User: The target is a catechol 2,3-dioxygenase-like lactoylglutathione lyase family enzyme from Chitinophaga, or possibly one domain of it: MKLNHANLPVPDVPALRDFFVQYFHFTVLAAPAPDKFVVLRDDAGFILNLMQAKESPEESGYPRNFHIGFFVDTPEQVRAQYAALNAAGIRTGDMEELRRGGFSSVTFYCHAPGGLLVEVSSQS

The starting binder is a nanobody: QVQLVESGGGLVQAGDSLRLSCAASGLTISSYFMGWFRQAPGREREFVASITKDGTTYYGTDSVKGRFAISRDNAKNTMYLQMNSLKPEDTAVYYCAAVLFPSRGQIELYWGQGTQVTVSS

The two are predicted to dock like this:
């Protein structure tokens, strides 16, 4: 068996739907309640459900360090995504290169609508 | 064929101003997200500023936002970066970029050749 889907509570379903469709090549598989619940699928068949988060006095966003991530094949793909997201007005952190023990990575994080942190990384 | 050509770089003193230009051919800049990036020696290329198709602007840091202003002239198919109150840490090669997110396929990303900006103290 493999991990193949996730259900992500979000504060703004249309905003996150558009973010993943536009910038990360998701498609809308189903939209049973377009403002409250949508089903997205990526190019590899991973299913990401977006559902409206419950309102409560204690809700303030995601836990510290919570994020989802995309591994891409090459550092050049990471750099292209960094440039494209920033040009489109999506806030990112700085790109970090790390080389240790024969491994290397190029990584950045971007801020999706509603405070969701999204990692883009290439490991080699 | 798409071509982006930067100009306006040079050597200046701290506190001076420069205006960079990015002349585009082979694409219409009003159909693209347009941006400025910079690269200092030994560092990754970093985001400076962008302007969207509807004219909304974004900046990489608060200190850049307070000193730099991106604009464009669609009639001349040219984007600009006004850089005021220049500091030595602004020294870099400045690149313009054009980005299109197609409904299918990979992101279209074009780079200019870069123009050097050197700010001496």
């Amino acid at each position: 068996m493999k991990l193949n889907h996730a259900n992500l509570p979000v504060p703004d379903v249309p905003a996150l739907r558009d973010f993943f469709v536009q910038y990360f090549h998701f498609t809308v598989l189903a939209a049973p309640a377009p403002d409250k619940f949508v089903v997205l699928r990526d190019d590899a068949g991973f299913i990401l459900n977006l559902m409206q988060a419950k309102e409560s006095p204690e809700e303030s966003g995601y836990p510290r360090n919570f994020h989802i991530g995309f591994f891409v094949d090459t550092p050049e793909q990471v750099r292209a995504q960094y440039a494209a997201l920033n040009a489109a007005g999506i806030r990112t952190g700085d790109m970090e290169e790390l080389r240790r023990g024969g491994f290397s990575s190029v990584t950045f994080y971007c801020h999706a609508p509603g405070g969701l942190l999204v990692e883009v990384s290439s490991q080699s | 064929q798409v071509q982006l050509v930067e100009s306006g770089g040079g050597l200046v003193q701290a506190g001076d101003s420069l205006r960079l230009s990015c002349a585009a051919s082979g694409l219409t800049i009003s159909s693209y997200f347009m941006g400025w990036f910079r690269q200092a020696p030994g560092r990754e290329r970093e985001f400076v500023a962008s302007i969207t198709k509807d004219g909304t602007t974004y900046y990489g840091t608060d200190s850049v936002k307070g000193r730099f202003a991106i604009s464009r002239d669609n009639a001349k198919n040219t984007m600009y970066l006004q850089m005021n109150s220049l500091k030595p840490e602004d020294t870099a090669v400045y690149y313009c970029a054009a980005v299109l997110f197609p409904s299918r396929g990979q992101i279209e990303l074009y780079w200019g050749q870069g123009t050097q900006v050197t700010v001496s103290s």

Where do they meet?

Model: Everything said here about structure and binding comes from computation rather than measurement. With each chain numbered sequentially, the site centres on the target's alanine-rich helix R79 to A88, the loop after it, and nearby Q22, Y23 and H25. Binder framework residues F37, F47 and W111 lie against the helix, E44 forms a salt bridge with target R79, and the CDR loops surround them. Each trial is compared with the parent, the best design so far.

User: The first trial is F33P, G105V and Q106E. Binder F33, in CDR1, rests on target A87 and A88. In CDR3, the G105 backbone hydrogen-bonds to target H25, which Q106 grazes. What happens?

Model: It ranks far worse, with no reliable binding mode. Proline and valine both restrict the backbone and may distort these loops.

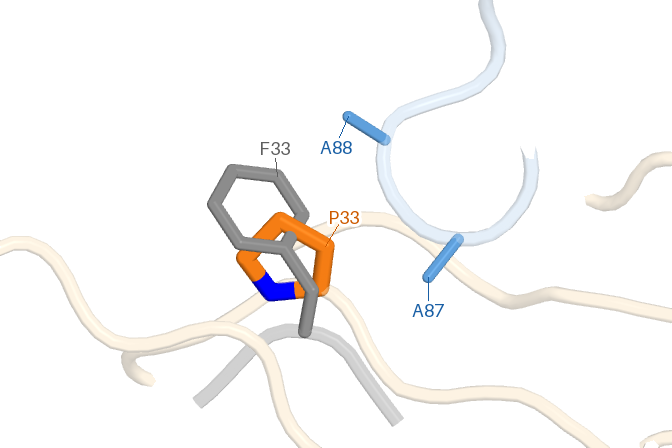
F33P beside target A87 and A88, with the old side chain gray, the new one orange and target residues blue. In every panel, a dashed line is a polar contact in that particular model; the text goes by what most predictions agree on, which may be fewer bonds.

User: What about G105L and I107G, removing that glycine and a CDR3 contact with target A84?

Model: Predicted affinity decreases sharply, and the placement is uncertain. Moving bulk from one position to the other may reshape CDR3.

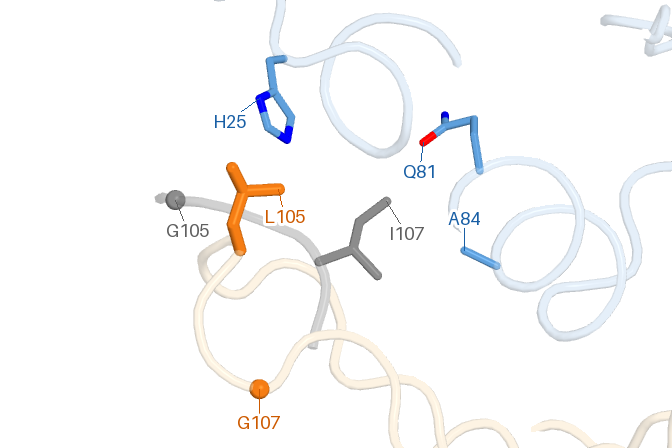
I107G and G105L on the parent's pose, near target H25, Q81 and A84.

User: And F101L with I107N? Binder F101, in CDR3, spans target Q22, Y23, A84 and A88, sharing A84 with I107.

Model: This scores far below the parent. L101 keeps only target Y23, N107 merely brushes Q22 and H25, and binder G105 loses its hydrogen bond. Uncovering the helix's nonpolar face probably contributes.

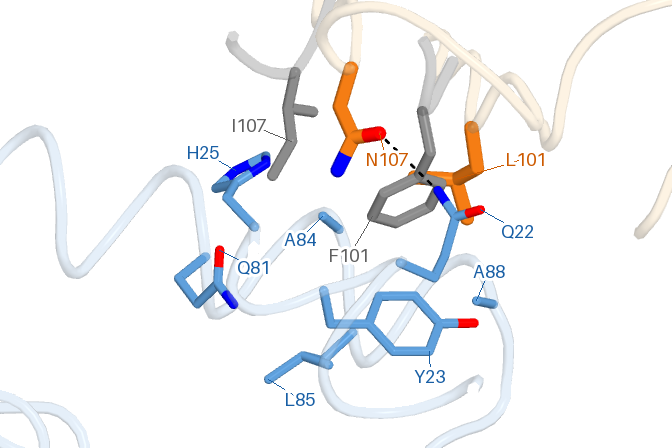
F101L and I107N among target Q22, Y23, H25, A84 and A88.

User: F33N, S50Q and F101S replace both phenylalanines and a CDR2 serine that hydrogen-bonds to the backbone of target N86 and A87. How does that fare?

Model: It ranks far lower, and no dependable complex emerges. Serine is unlikely to cover what F101 covers, and glutamine may be too long for position 50.

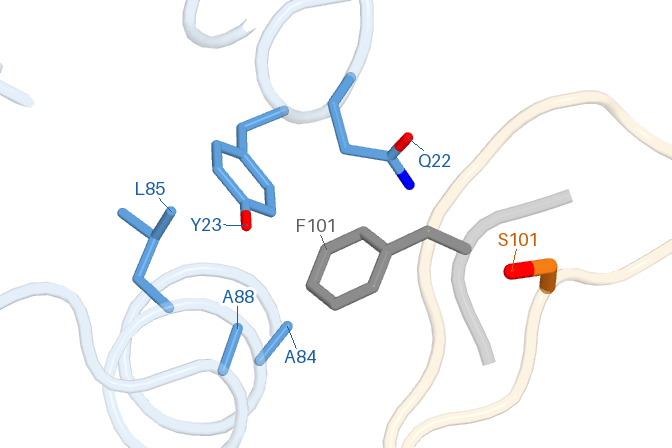
F101S on the parent's pose, near target Q22, Y23, A84 and A88.

User: Next come F33Y, S50L and I107V, where the old residues touch the target helix from A84 to A88.

Model: The set is predicted to be very damaging, leaving the pose unresolved. Leucine cannot make serine's side-chain hydrogen bonds, a possible cause, though no substitution is isolated.

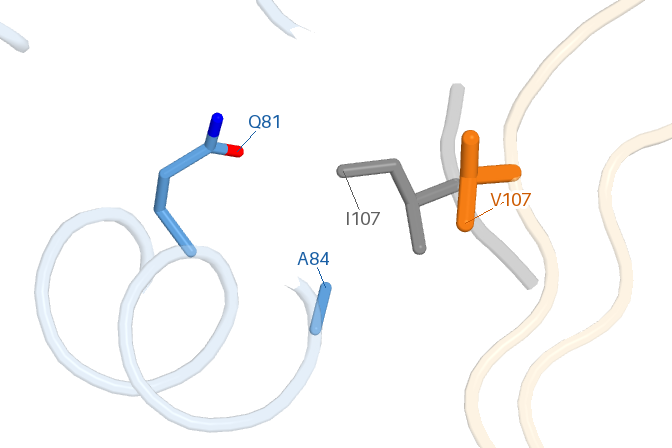
I107V on the parent's pose, beside target Q81 and A84.

User: What if F101M accompanies L109F? Binder L109, in CDR3, lies on target A80 and A83.

Model: The pair ranks far worse and has no trustworthy pose. Both residues stay hydrophobic, so shape may matter: methionine lacks a flat ring, while F109 could crowd the helix.

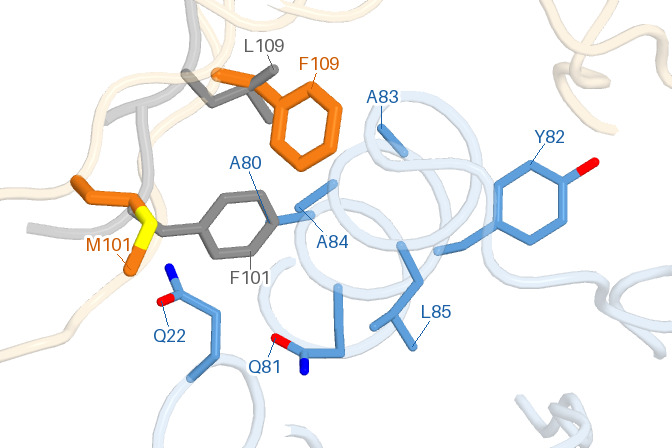
F101M and L109F on the parent's pose, near target Q22, A80, A83 and A84.

User: Y58W and F101W enlarge two aromatics, the CDR2 tyrosine on target G89 and the ring between target Y23 and the helix. The result?

Model: Predicted affinity decreases greatly, without a settled binding mode. Tryptophan may be too large at either position.

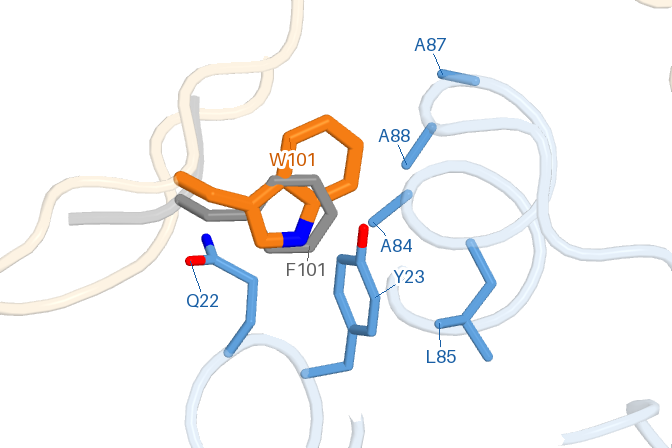
F101W on the parent's pose, near target Q22, Y23, A84 and A88.

User: How about F33G, T52R and Y58R? Binder F33 covers target A87 and A88, T52 in CDR2 skims A88, and Y58 meets G89.

Model: This ranks better and becomes the parent. R52 lies against target G89 and hydrogen-bonds to its backbone. R58 hydrogen-bonds to target N86 and the I90 backbone, and leans on R91. G33 hardly reaches target A87, but binder F37, V99 and F101 pick up A87, A88 and L85 respectively. Binder F37 leaves target Y82, S50 loses its bond to A87, and G105 its bond to H25.

Arginine's long hydrogen-bond donor plausibly suits the exposed carbonyls where the helix ends, and glycine may make room, but the credit belongs to all three together.

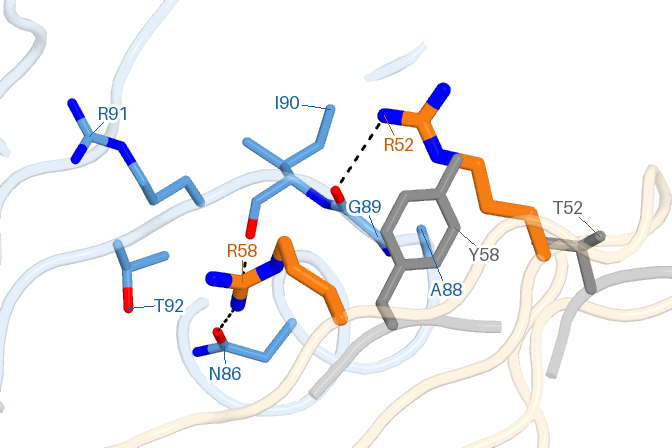
Y58R and T52R near target N86, G89, I90 and R91.

User: On this parent, what do R58V, V99F and G105S do? Binder R58 holds target N86, I90 and R91, V99 in CDR3 covers A84, A87 and A88, and G105 grazes H25.

Model: The variant scores far below it and cannot be placed with confidence. Valine gives up R58's hydrogen bonds, and phenylalanine may overfill the space over the alanines.

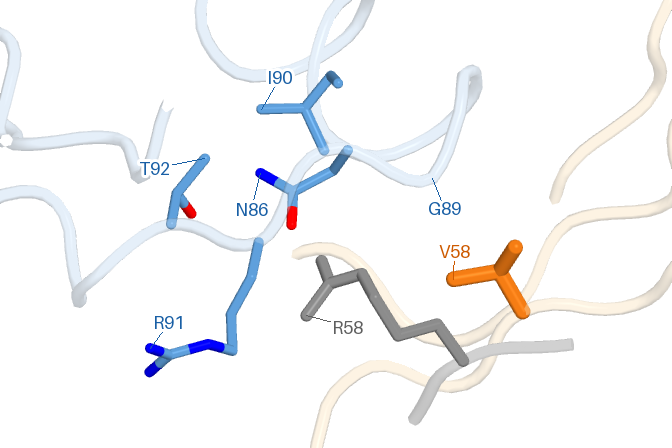
R58V near target N86, I90 and R91.

User: Then G33W, F101A and I107Q? Binder G33 skims target A87, F101 bridges Q22 and Y23 to the helix, and I107 brushes H25, Q81 and A84.

Model: They rank far lower, with no credible pose. Alanine probably leaves a gap, and tryptophan may crowd the helix end.

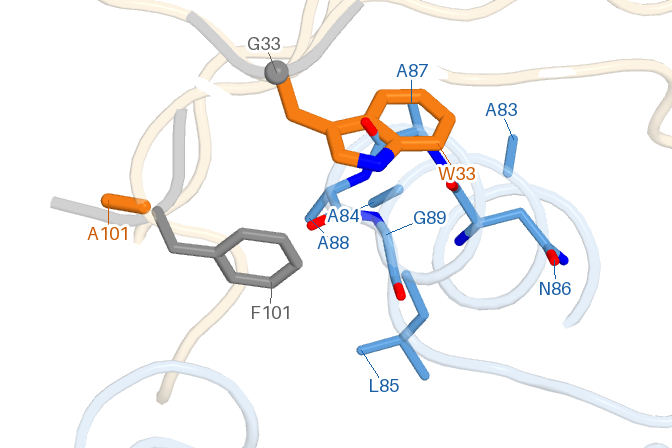
F101A and G33W on the parent's pose, near target A84, L85, A87 and A88.

User: Consider G35H, R52P and I107M. Binder G35, in CDR1, just reaches target A87, R52 bonds to G89, and I107 touches the target lightly.

Model: Predicted affinity decreases steeply, and the docking is unreliable. Proline cannot supply arginine's hydrogen bond, and histidine may not fit beside the helix.

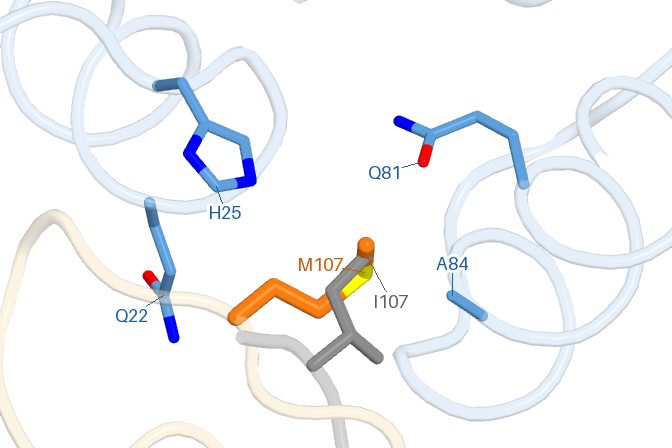
I107M near target Q22, H25, Q81 and A84.

User: R52L and F101L put leucine at the contact with target G89 and at the bridge from target Y23 to the helix. How does that compare?

Model: It ranks far worse. L52 rests on target A88 without the hydrogen bond, and L101 keeps only Y23 and A88. Binder R58 shifts from target R91 to G89, and binder E46 approaches the like-charged target D94. Both F101L variants contact less of the target there, suggesting that the ring's breadth matters.

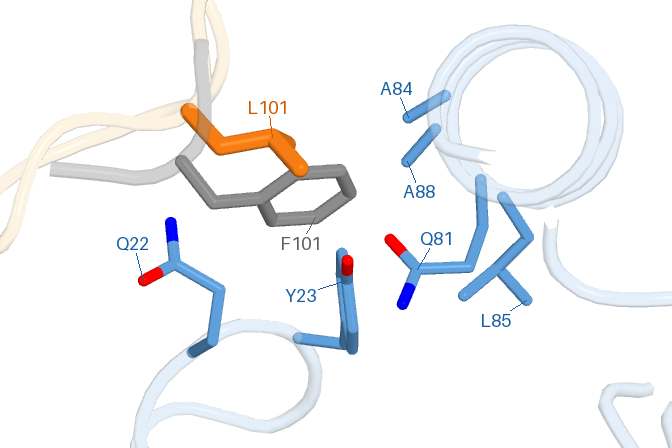
F101L among target Q22, Y23, A84, L85 and A88.

User: What of S50R, V99A and G105D? Binder S50 bonds to the backbone of target N86, V99 covers three helix alanines, and G105 skims H25.

Model: They are predicted to be severely damaging, and no clear pose results. Every larger residue at 50 appears in a poorly ranked variant, hinting at limited room, though always alongside other substitutions.

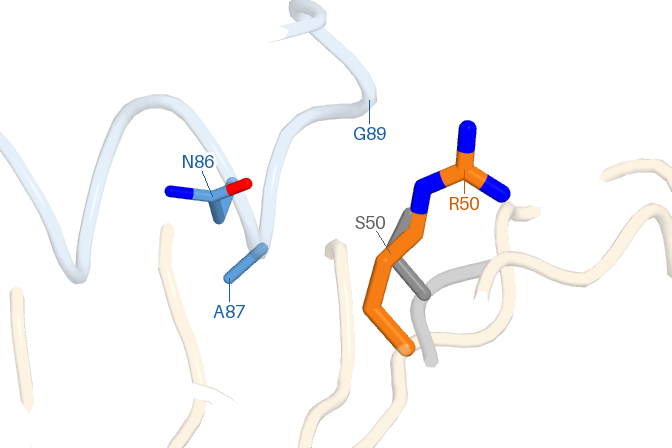
S50R beside target N86, A87 and G89.

User: R52L and R58Y replace the arginines bonded to target N86, G89 and I90. What is predicted?

Model: The design scores far below the parent, with its position uncertain. Y58 is the starting residue, so the inference is that this G33 design depends on at least one arginine.

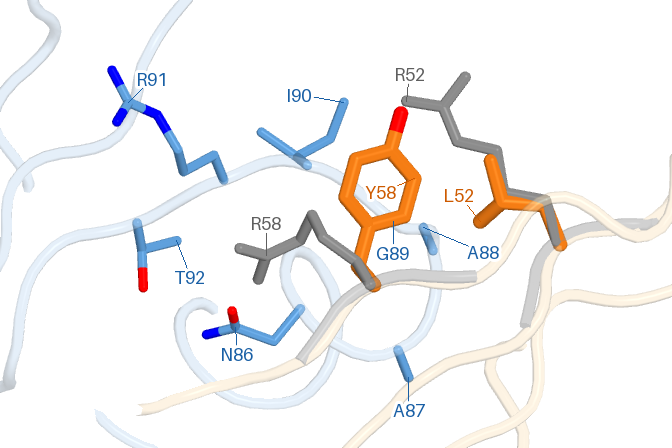
R52L and R58Y on the parent's pose, near target N86, G89, I90 and R91.

User: And P102G with I107V, in CDR3? Binder P102 has no lasting target contact, while I107 brushes target H25, Q81 and A84.

Model: The pair ranks higher and is carried forward as the parent. G102 makes no lasting contact either, and V107 only grazes target A84. Elsewhere, binder R104 gains a backbone hydrogen bond to target H25 and F37 regains Y82, while F101 loses L85. The substituted residues' contacts do not explain the gain; a more flexible loop may settle better. I107V also appears in an earlier, much lower-ranked variant, so context seems to matter.

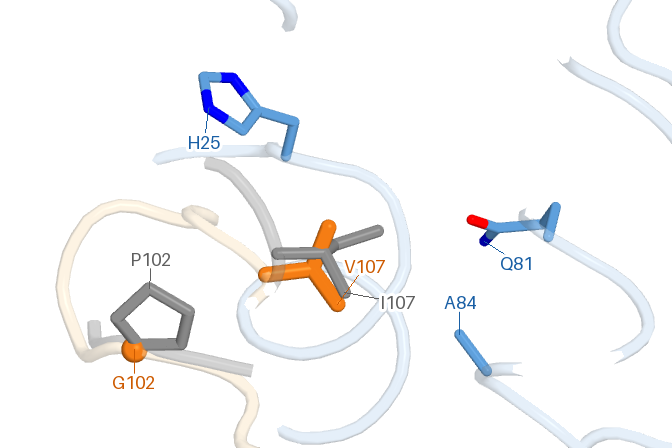
I107V and P102G, with target H25, Q81 and A84.

User: What about S31N and Q106E? Binder S31, in CDR1, has no persistent target contact, and Q106 skims target H25.

Model: They are predicted to be tolerated, ranking about level, so the parent stays. Contacts at both positions are unchanged, probably because they are peripheral. That points toward F33P or G105V in the first trial, although its parent differs.

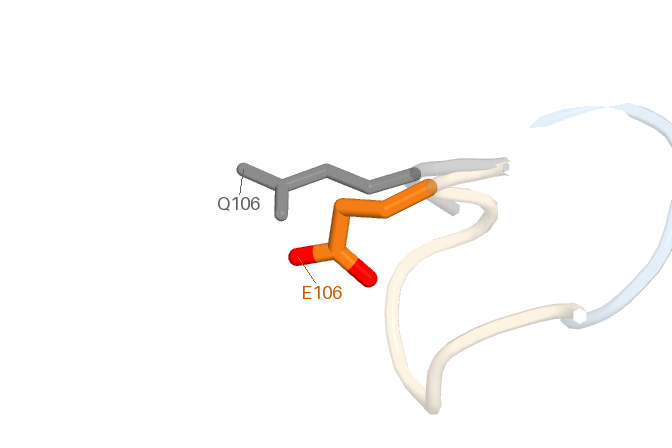
Q106E, with no target residue close enough to draw.

User: And R52Y with L109A? Binder R52 bonds to target G89, and L109 now only brushes A80, A83 and A84.

Model: This ranks worse. Y52 lies on target A87 and A88, and A109 on A80. Some packing is gained elsewhere, but the bond to target G89 disappears, as do binder R58's bond to I90 and F37's contacts with N86 and A87. The added packing apparently cannot compensate.

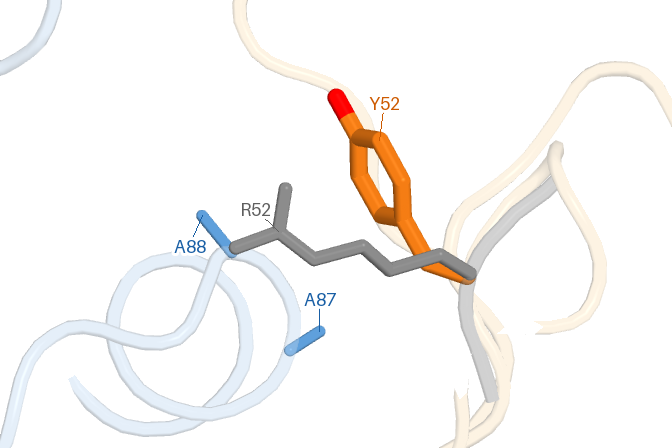
R52Y beside target A87 and A88, with the old binder laid onto the new pose.

User: Which design is best overall?

Model: The one carrying F33G, T52R, Y58R, P102G and I107V, which ranks far better than the start and has a confidently predicted interface: QVQLVESGGGLVQAGDSLRLSCAASGLTISSYGMGWFRQAPGREREFVASIRKDGTTRYGTDSVKGRFAISRDNAKNTMYLQMNSLKPEDTAVYYCAAVLFGSRGQVELYWGQGTQVTVSS

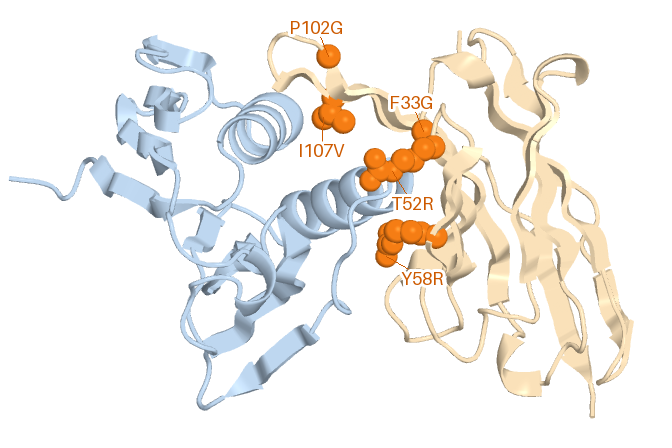
The final complex, with the target pale blue, the binder pale orange and side chains that differ from the start as orange spheres.

User: What does this target want from a binder?

Model: The predictions favor close nonpolar cover of its helix and hydrogen-bond donors where that helix ends. Binder F37, F47, V99 and W111 supply the cover, with F101 bridging to target Q22 and Y23. A small polar S50 and long R52 and R58 bond to target N86, G89 and I90, alongside glycine at 33. Binder E44 pairs with target R79, and the CDR3 backbone reaches target H25, with G102 and V107 favored together.

They disfavor replacing F101 or either arginine, adding bulk at 33, 35 or 50, and resizing V99 or G105. Because every trial combines substitutions, these are patterns across variants, with no single position's effect isolated.